# Reading a nanobody interface, swap by swap

The target was a DUF3718 domain-containing protein from Colwelliaceae, possibly a single domain of it: MNNSKLTLTTGALVIASSLFLSSSIQAAGMSSYMENALIDVCKAAKSNNTIRFSYTVKSYRLKTQTVALKVVCNGENISEFAANHGANKTADRLNEALGDVSIEDVALNDSEKLYVNF

The starting binder was a nanobody of 119 residues: EVQLVESGGGLVQPGRSLTLSCAASGFELKYFSMGWYRQAPGKQRELVAAIYVRSQYYADSVKGRFTISRDNAKNSIYLQMNSLRPEDTALYYCARLAFGGKANSPSVWGQGTQVTVSS

Co-folded model of the target and the binder:
Amino acid sequence: MNNSKLTLTTGALVIASSLFLSSSIQAAGMSSYMENALIDVCKAAKSNNTIRFSYTVKSYRLKTQTVALKVVCNGENISEFAANHGANKTADRLNEALGDVSIEDVALNDSEKLYVNF
Amino acid sequence: EVQLVESGGGLVQPGRSLTLSCAASGFELKYFSMGWYRQAPGKQRELVAAIYVRSQYYADSVKGRFTISRDNAKNSIYLQMNSLRPEDTALYYCARLAFGGKANSPSVWGQGTQVTVSS
């Protein structure tokens, strides 16, 4: 029962229209560049290598406090993500960067969190 | 093996105080958000207090009466409960919170310690 056979007699015309739509907003608030940067930061945190971690954060022009406050790796805040993977040195670095943050800002309102999954 | 073990519950008269303790093993609690939950009979489990790094949270119903604290050397958290009321009667749980998404998604639970406030 194929009644939809007529839809594409001219496939060559489709290509031009898709190129014009590539400028539309694709991500719901995060660019591919930033998403990949934050994945790299999460992986560096998991490595327990504080030199690699600091270099990765700096190379993307991020601040360690911003990373510690806002980055969520696979559903966990990045310091907890590091600690759950045995990366205690990078977890210590991240907790030191947090300073005097309010637990309501970190735990209860997540509208400013940056989520990556990998 | 990750465990949380609560102690310090008991039967007390209204207006009195108790201190609950929670000892963690298998992880260093200083890296995690930790909390005390309670569940009264027939009610949903509710977050009472939480501690993370240097910050604390308290439910409105206990603010000013309860104090959460942490001792990293003993790998333990505490709940000091003052001016206890009958409505504080509940099973109290220590929990490691699943930080990074929803504050109410604990990843590890203790077995609980009963607090009963009654004449």

The site combined helical surface with neighboring loops. In the nanobody's first binding loop, CDR1, K30 formed a salt bridge with target D92, while Y31 and F32 lay against target residues between E80 and D92. CDR2 followed the target from L98 to L108, and F99 of CDR3 rested on target V106 and A107.

All structures and outcomes here were computed, and none was measured in an experiment. Numbering runs sequentially along each chain and follows no antibody scheme. Each mutant was compared with the parent sequence, meaning the best design up to that point.

## 1. Y31F and A103V

Y31F with A103V left predicted affinity about the same. F31 kept the ring's contacts with target A83, N88, A91 and D92 but lost the hydrogen bond to D92. In CDR3, V103 made fuller contact with target A107. Either both changes mattered little or they offset each other.

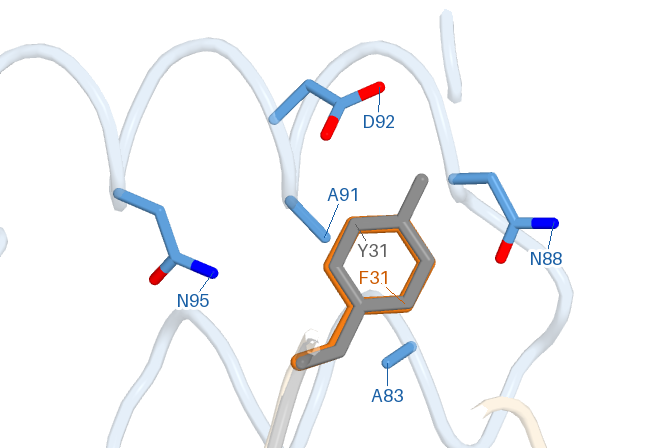
Y31F beside target A83, N88, A91, D92 and N95, with the old side chain in gray, the new one in orange and target residues in blue. Each close-up shows one of several predicted models, with close polar atoms joined by dashes; only those that persist from model to model count as bonds in the text.

## 2. Y31K and R96Q

The mutant carrying Y31K and R96Q came out behind in the prediction. It could not be placed reliably on the target. Lysine lacks the flat ring that had covered target A83 and A91, a plausible cost, although R96 in CDR3, which had only brushed target N84, may have mattered too.

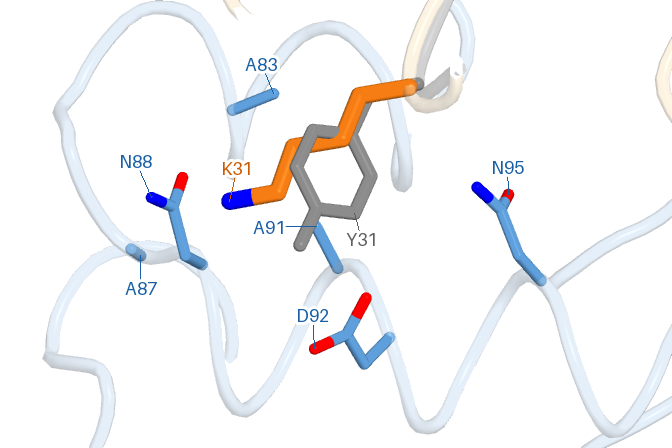
Y31K overlaid on the parent's pose, near target A83, N88, A91 and D92.

## 3. S105A and S107A

Swapping in S105A and S107A made no appreciable difference to predicted binding. Neither CDR3 serine had touched the target consistently, so their hydroxyls may have had little to contribute. The mutant's own placement was uncertain, which limits that reading.

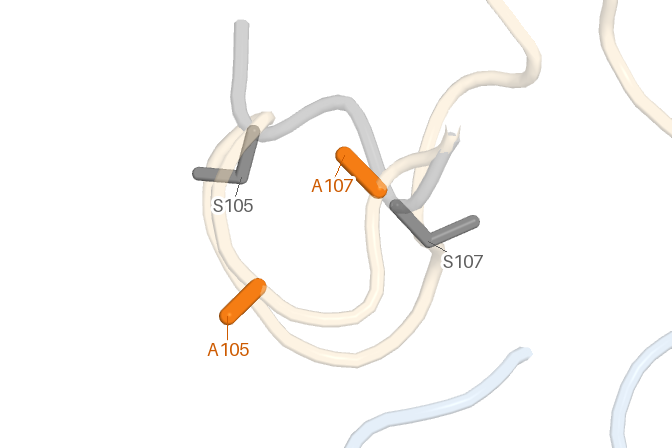
S105A and S107A overlaid on the parent's pose, with no target residue close enough to draw.

## 4. K30T and S55D

Together, K30T and S55D were predicted to weaken binding. No dependable pose emerged, but threonine cannot reproduce K30's salt bridge with target D92. S55 had hydrogen-bonded to the backbone of target V101, and an aspartate there might be repelled by nearby target D100 and E104.

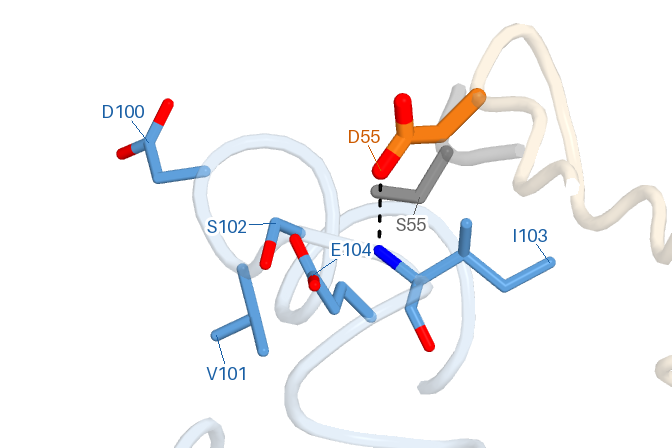
S55D beside the target stretch from D100 to E104.

## 5. S33K and Y57I

S33K plus Y57I finished level with the parent sequence in the prediction. The pose shifted: position 33 lost its backbone hydrogen bond to target E80, and S55 lost its bond to target V101. I57 traded target E104 and L108 for I103, which K33 also grazed. The new hydrophobic contact may have balanced the losses.

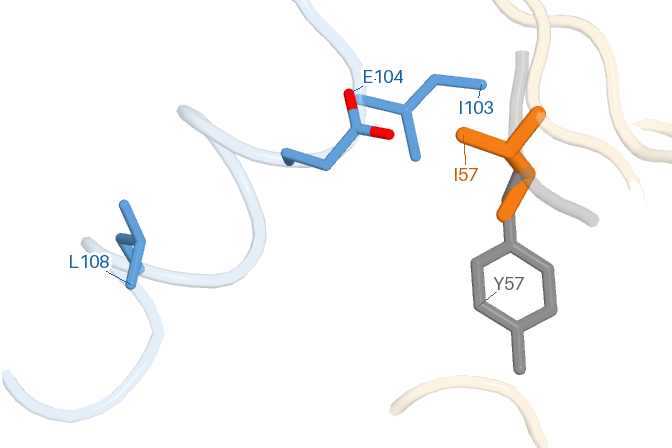
Y57I with target I103, E104 and L108.

## 6. F32Y and F99K

With F32Y and F99K, the nanobody was a poorer predicted binder, and its position on the target was unresolved. F32 had rested against target E80, A83 and N84, and F99 against V106 and A107. A charged lysine seems ill suited to that nonpolar pair, though the added hydroxyl at 32 was never tested alone.

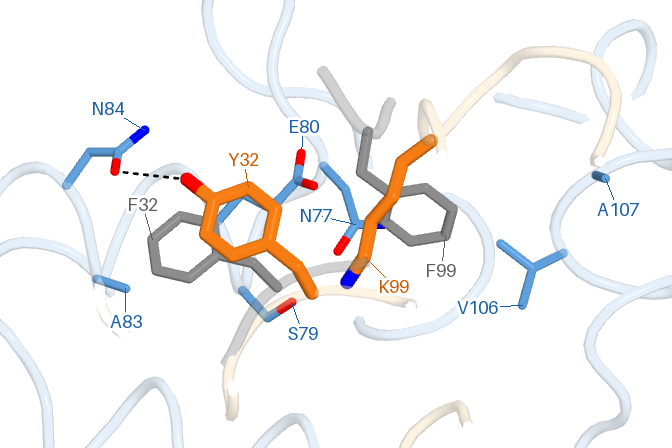
F99K and F32Y among target N77, E80, A83, N84, V106 and A107.

## 7. Q56T and A98Y

Q56T and A98Y left the prediction essentially unchanged. Position 56 skimmed target I103 before and after, while Y98 reached target G75 and hydrogen-bonded to its backbone. As the pose moved, Y52 gained a hydrogen bond to target N95 and Y57 slipped off target E104. The added bonds brought no net predicted benefit.

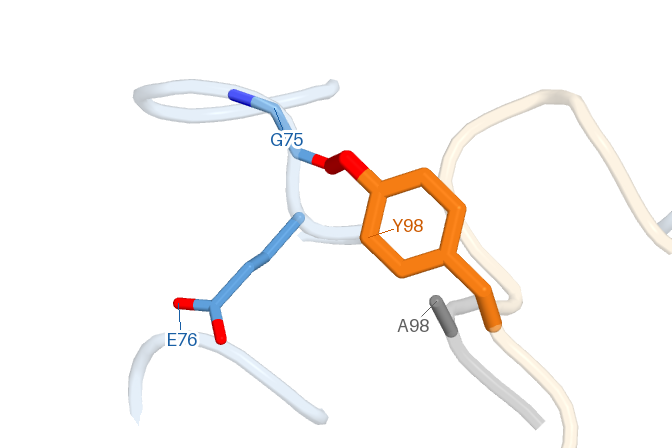
A98Y next to target G75 and E76.

## 8. I51R and S55H

For I51R with S55H, predicted affinity was lower, and no trustworthy pose was found. I51 had hardly reached target I103, so arginine may have disturbed CDR2 itself. Histidine may also have been too bulky for the spot where S55 had nestled against target V101, S102 and I103.

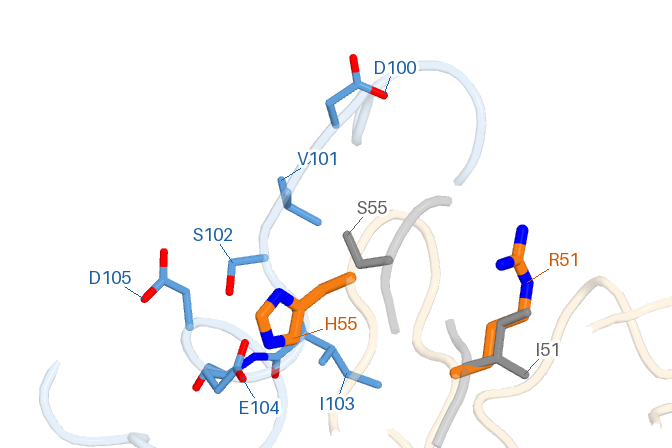
S55H and I51R overlaid on the parent's pose, along target D100 to D105.

## 9. Y31F and G101W

Y31F paired with G101W came out ahead in the prediction and became the parent sequence. F31 again kept its ring contacts without the hydrogen bond to target D92. Where glycine had made only glancing contacts, W101 laid a broad ring against target I103 and A107.

The pose shifted, bringing F99 to target K113 and K102 to target A107, while S55 lost its bond to target V101 and Y57 left target E104. Covering more nonpolar surface could explain the gain, although G101W was never tested alone.

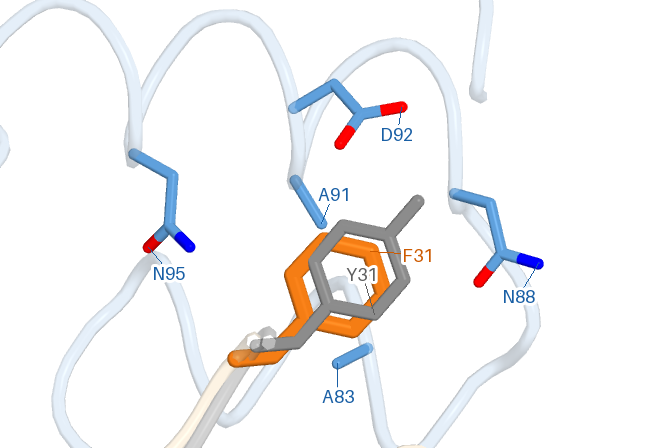
Y31F against target A83, N88, A91, D92 and N95.

## 10. R96G and F99I

R96G and F99I were predicted to weaken binding sharply. The mutant had no reliable placement. F99 had spanned target N77, V106 and K113, and isoleucine, though hydrophobic, is shorter and branched. R96 had scarcely met target N84, but a glycine there could have loosened the base of CDR3.

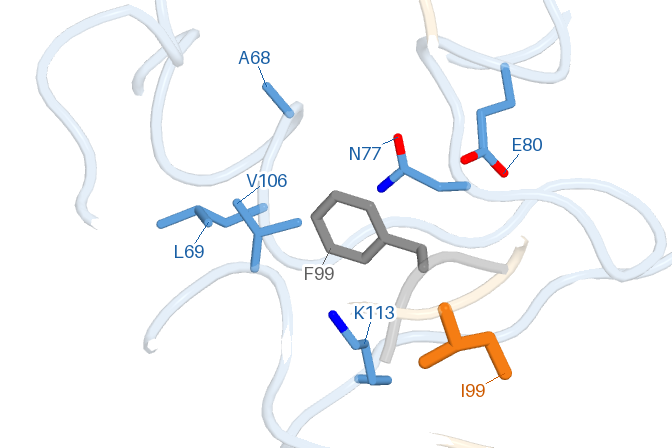
F99I overlaid on the parent's pose, near target N77, E80, V106 and K113.

## 11. A50Y and Y52R

Combining A50Y with Y52R gave a poorer predicted binder whose pose remained in doubt. Y52 had hydrogen-bonded to target N95 and leaned on L98, I103 and V106, a greasy patch unlikely to welcome arginine's charge. A tyrosine replacing the small A50, at the fringe of target I103, may have added crowding.

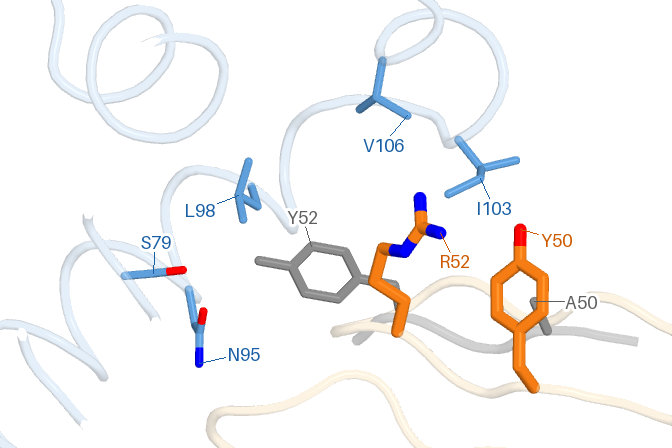
Y52R and A50Y with target S79, N95, L98, I103 and V106.

## 12. Y52S and F99T

The Y52S and F99T mutant fell far behind in the prediction and could not be positioned with confidence. Both original rings had touched target V106, with Y52 also covering L98 and I103. Small polar replacements would probably leave much of that hydrophobic surface uncovered.

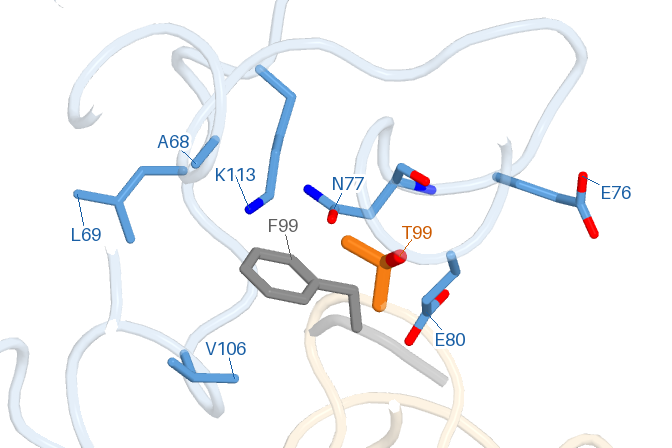
F99T overlaid on the parent's pose, beside target N77, E80, V106 and K113.

## 13. F31R and I51A

F31R with I51A lowered predicted affinity and left the pose unsettled. Arginine might seem a natural partner for target D92, but like lysine earlier, it may have fitted poorly where a ring had met target A83 and A91. Trimming I51, which had little target contact, could also have removed support from CDR2.

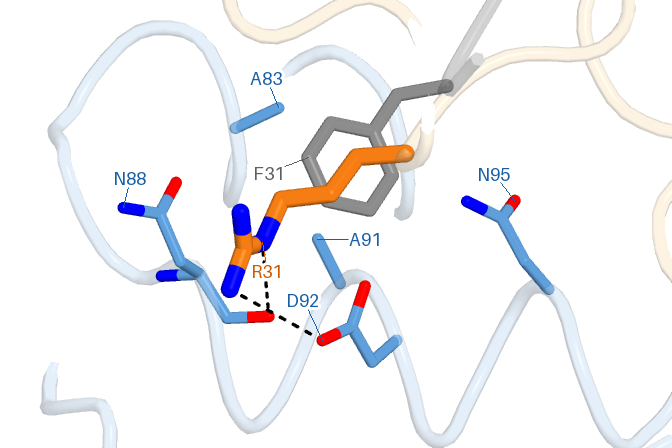
F31R near target A83, N88, A91, D92 and N95.

## 14. F31T and F99E

After the F31T and F99E swaps, predicted affinity was much lower. With no firm pose, the explanation rests on the old contacts. Threonine offers less surface than F31 had presented to target A83 and A91, and glutamate at 99 would bring a negative charge close to nonpolar target V106 and acidic E80.

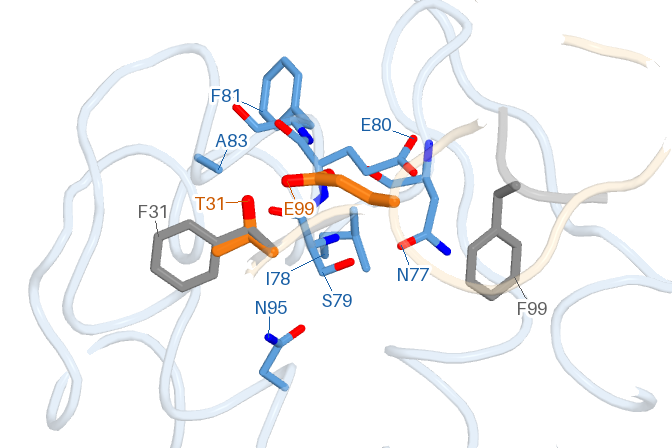
F31T and F99E overlaid on the parent's pose, with target N77, S79, E80, A83 and N95.

## 15. S33I and K102R

S33I and K102R were predicted to strengthen binding, and both joined the parent sequence. Position 33 stayed peripheral, exchanging a light touch on target V106 for similar ones on I103 and A107. Position 102 moved from target A107 to L108. Isoleucine plausibly suited its nonpolar neighbors and arginine offered more reach, but these modest contact changes do not fully explain the gain.

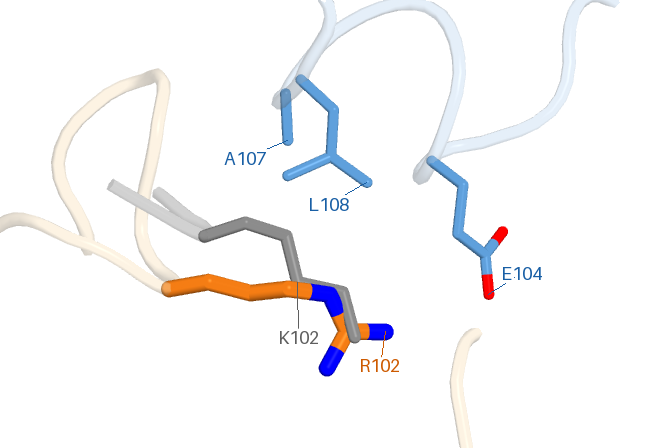
K102R alongside target E104, A107 and L108.

## 16. I33F and R54Y

I33F together with R54Y produced a much poorer predicted binder, with no credible pose. I33 had only grazed target I103 and A107, as R54 had target G99 and D100, so lost contacts hardly account for the drop. Perhaps a rigid ring did not fit at 33, or the positive charge near target D100 mattered.

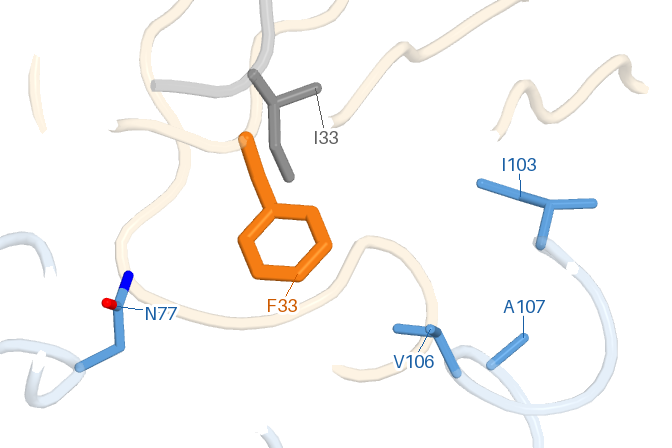
I33F amid target N77, I103, V106 and A107.

## 17. F31M and F99M

The methionine pair, F31M and F99M, came out behind in the prediction. M31 kept target N88 and D92 but lost A83 and A91, and neighboring K30 lost its salt bridge to D92 and backbone bond to N95. M99 still touched target N77 and V106 and added L98.

New backbone hydrogen bonds, from M31 to target N95 and from M99 to target E80, did not compensate. Flexible chains may have held this surface less well than flat rings.

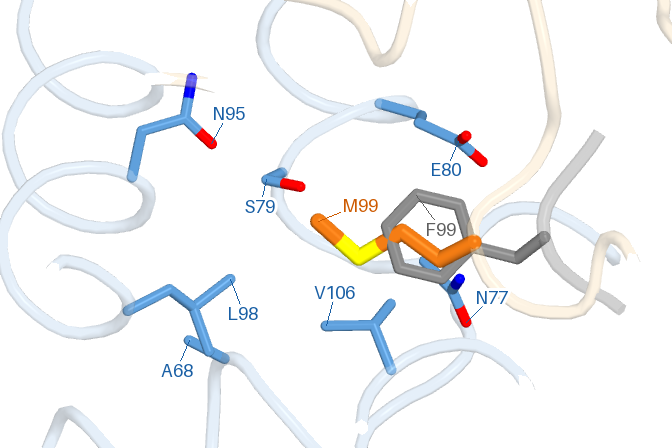
F99M surrounded by target N77, E80, L98 and V106.

## 18. F31Y and Y52L

With F31Y and Y52L, predicted affinity was far higher, and this mutant became the parent sequence. Back at position 31, tyrosine kept the ring contacts and hydrogen-bonded to target D92 and the backbone of N88. L52 gave up hydrogen bonds to target S79 and N95 and retained only the contact with I103.

Nearby, V53 moved from target N95 onto L98 and G99, and W101 gained a hydrogen bond to the backbone of target I103. The smaller leucine may have let the loops settle more snugly, but its share cannot be separated from the tyrosine's.

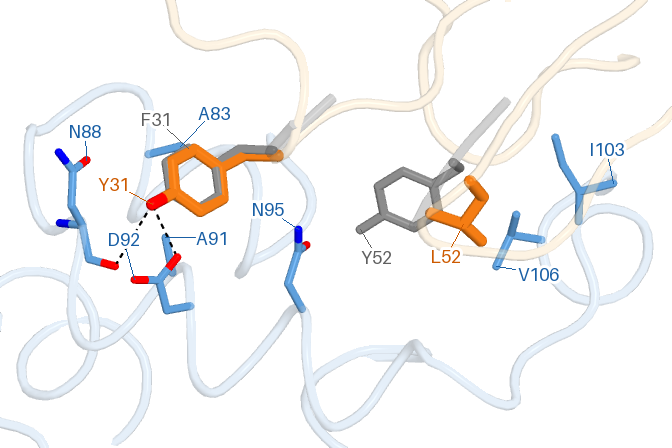
F31Y and Y52L with target A83, N88, A91, D92, N95, I103 and V106.

## 19. L52F and W101F

L52F and W101F were predicted to weaken binding. F52 reached target L98 as well as I103, but F101 lost tryptophan's contacts with target E104 and V106 and its hydrogen bonds to I103 and A107. Y31 and R54 also lost bonds to the target backbone. Phenylalanine lacks tryptophan's breadth and ring NH, and renewed bulk at 52 may have displaced its neighbors.

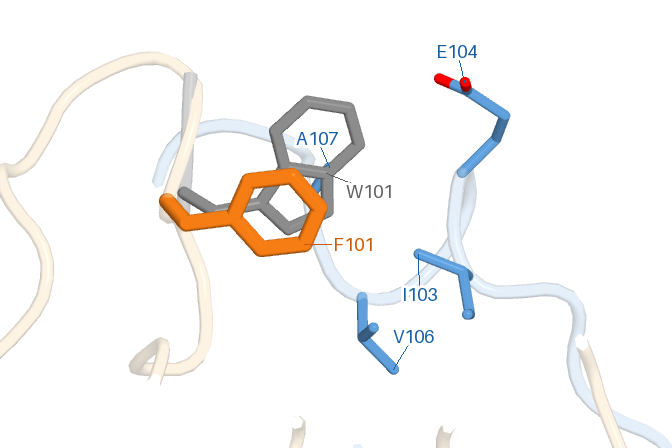
W101F against target I103, E104, V106 and A107.

## What this target wants from a binder

The best design overall was mutant 18: EVQLVESGGGLVQPGRSLTLSCAASGFELKYFIMGWYRQAPGKQRELVAAILVRSQYYADSVKGRFTISRDNAKNSIYLQMNSLRPEDTALYYCARLAFGWRANSPSVWGQGTQVTVSS

It differed from the start by S33I, Y52L, G101W and K102R, and was a far better predicted binder with a confidently modelled interface.

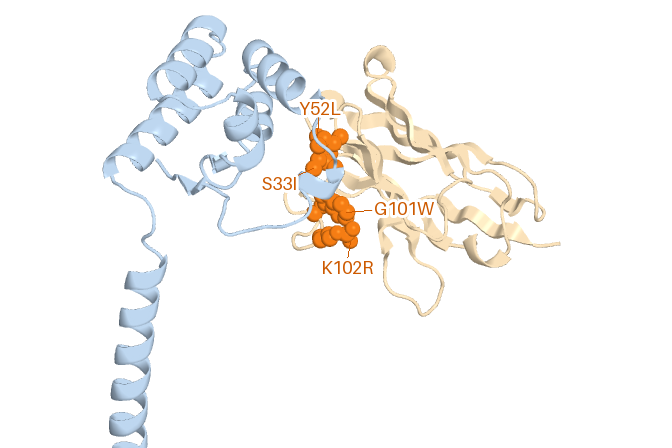
The whole final complex, with the target in pale blue, the binder in pale orange and side chains that differ from the start as orange spheres.

The predictions favored aromatic rings at binder positions 31 and 99. Tyrosine or phenylalanine at 31 covered target A83 and A91, with tyrosine adding hydrogen bonds, while F99 met target N77, E80 and V106. Every mutant that removed either ring fell behind, although each carried a second swap.

Around target I103, the favored combination was medium-sized hydrophobic side chains at 33 and 52, a small serine at 55 and tryptophan at 101. CDR3 also paired its backbone with that of target V106 and A107. Positive charges complemented the target's acids, with binder K30, R54 and R102 bridging to target D92, D100 and E104, respectively.

The predictions argued against charged, small or flexible replacements at 31 and 99, arginine or serine at 52, and aspartate or histidine at 55. Extra bulk at 33 and changes to I51 or R96 also appeared only in mutants that fell behind, so even positions with little target contact deserve caution.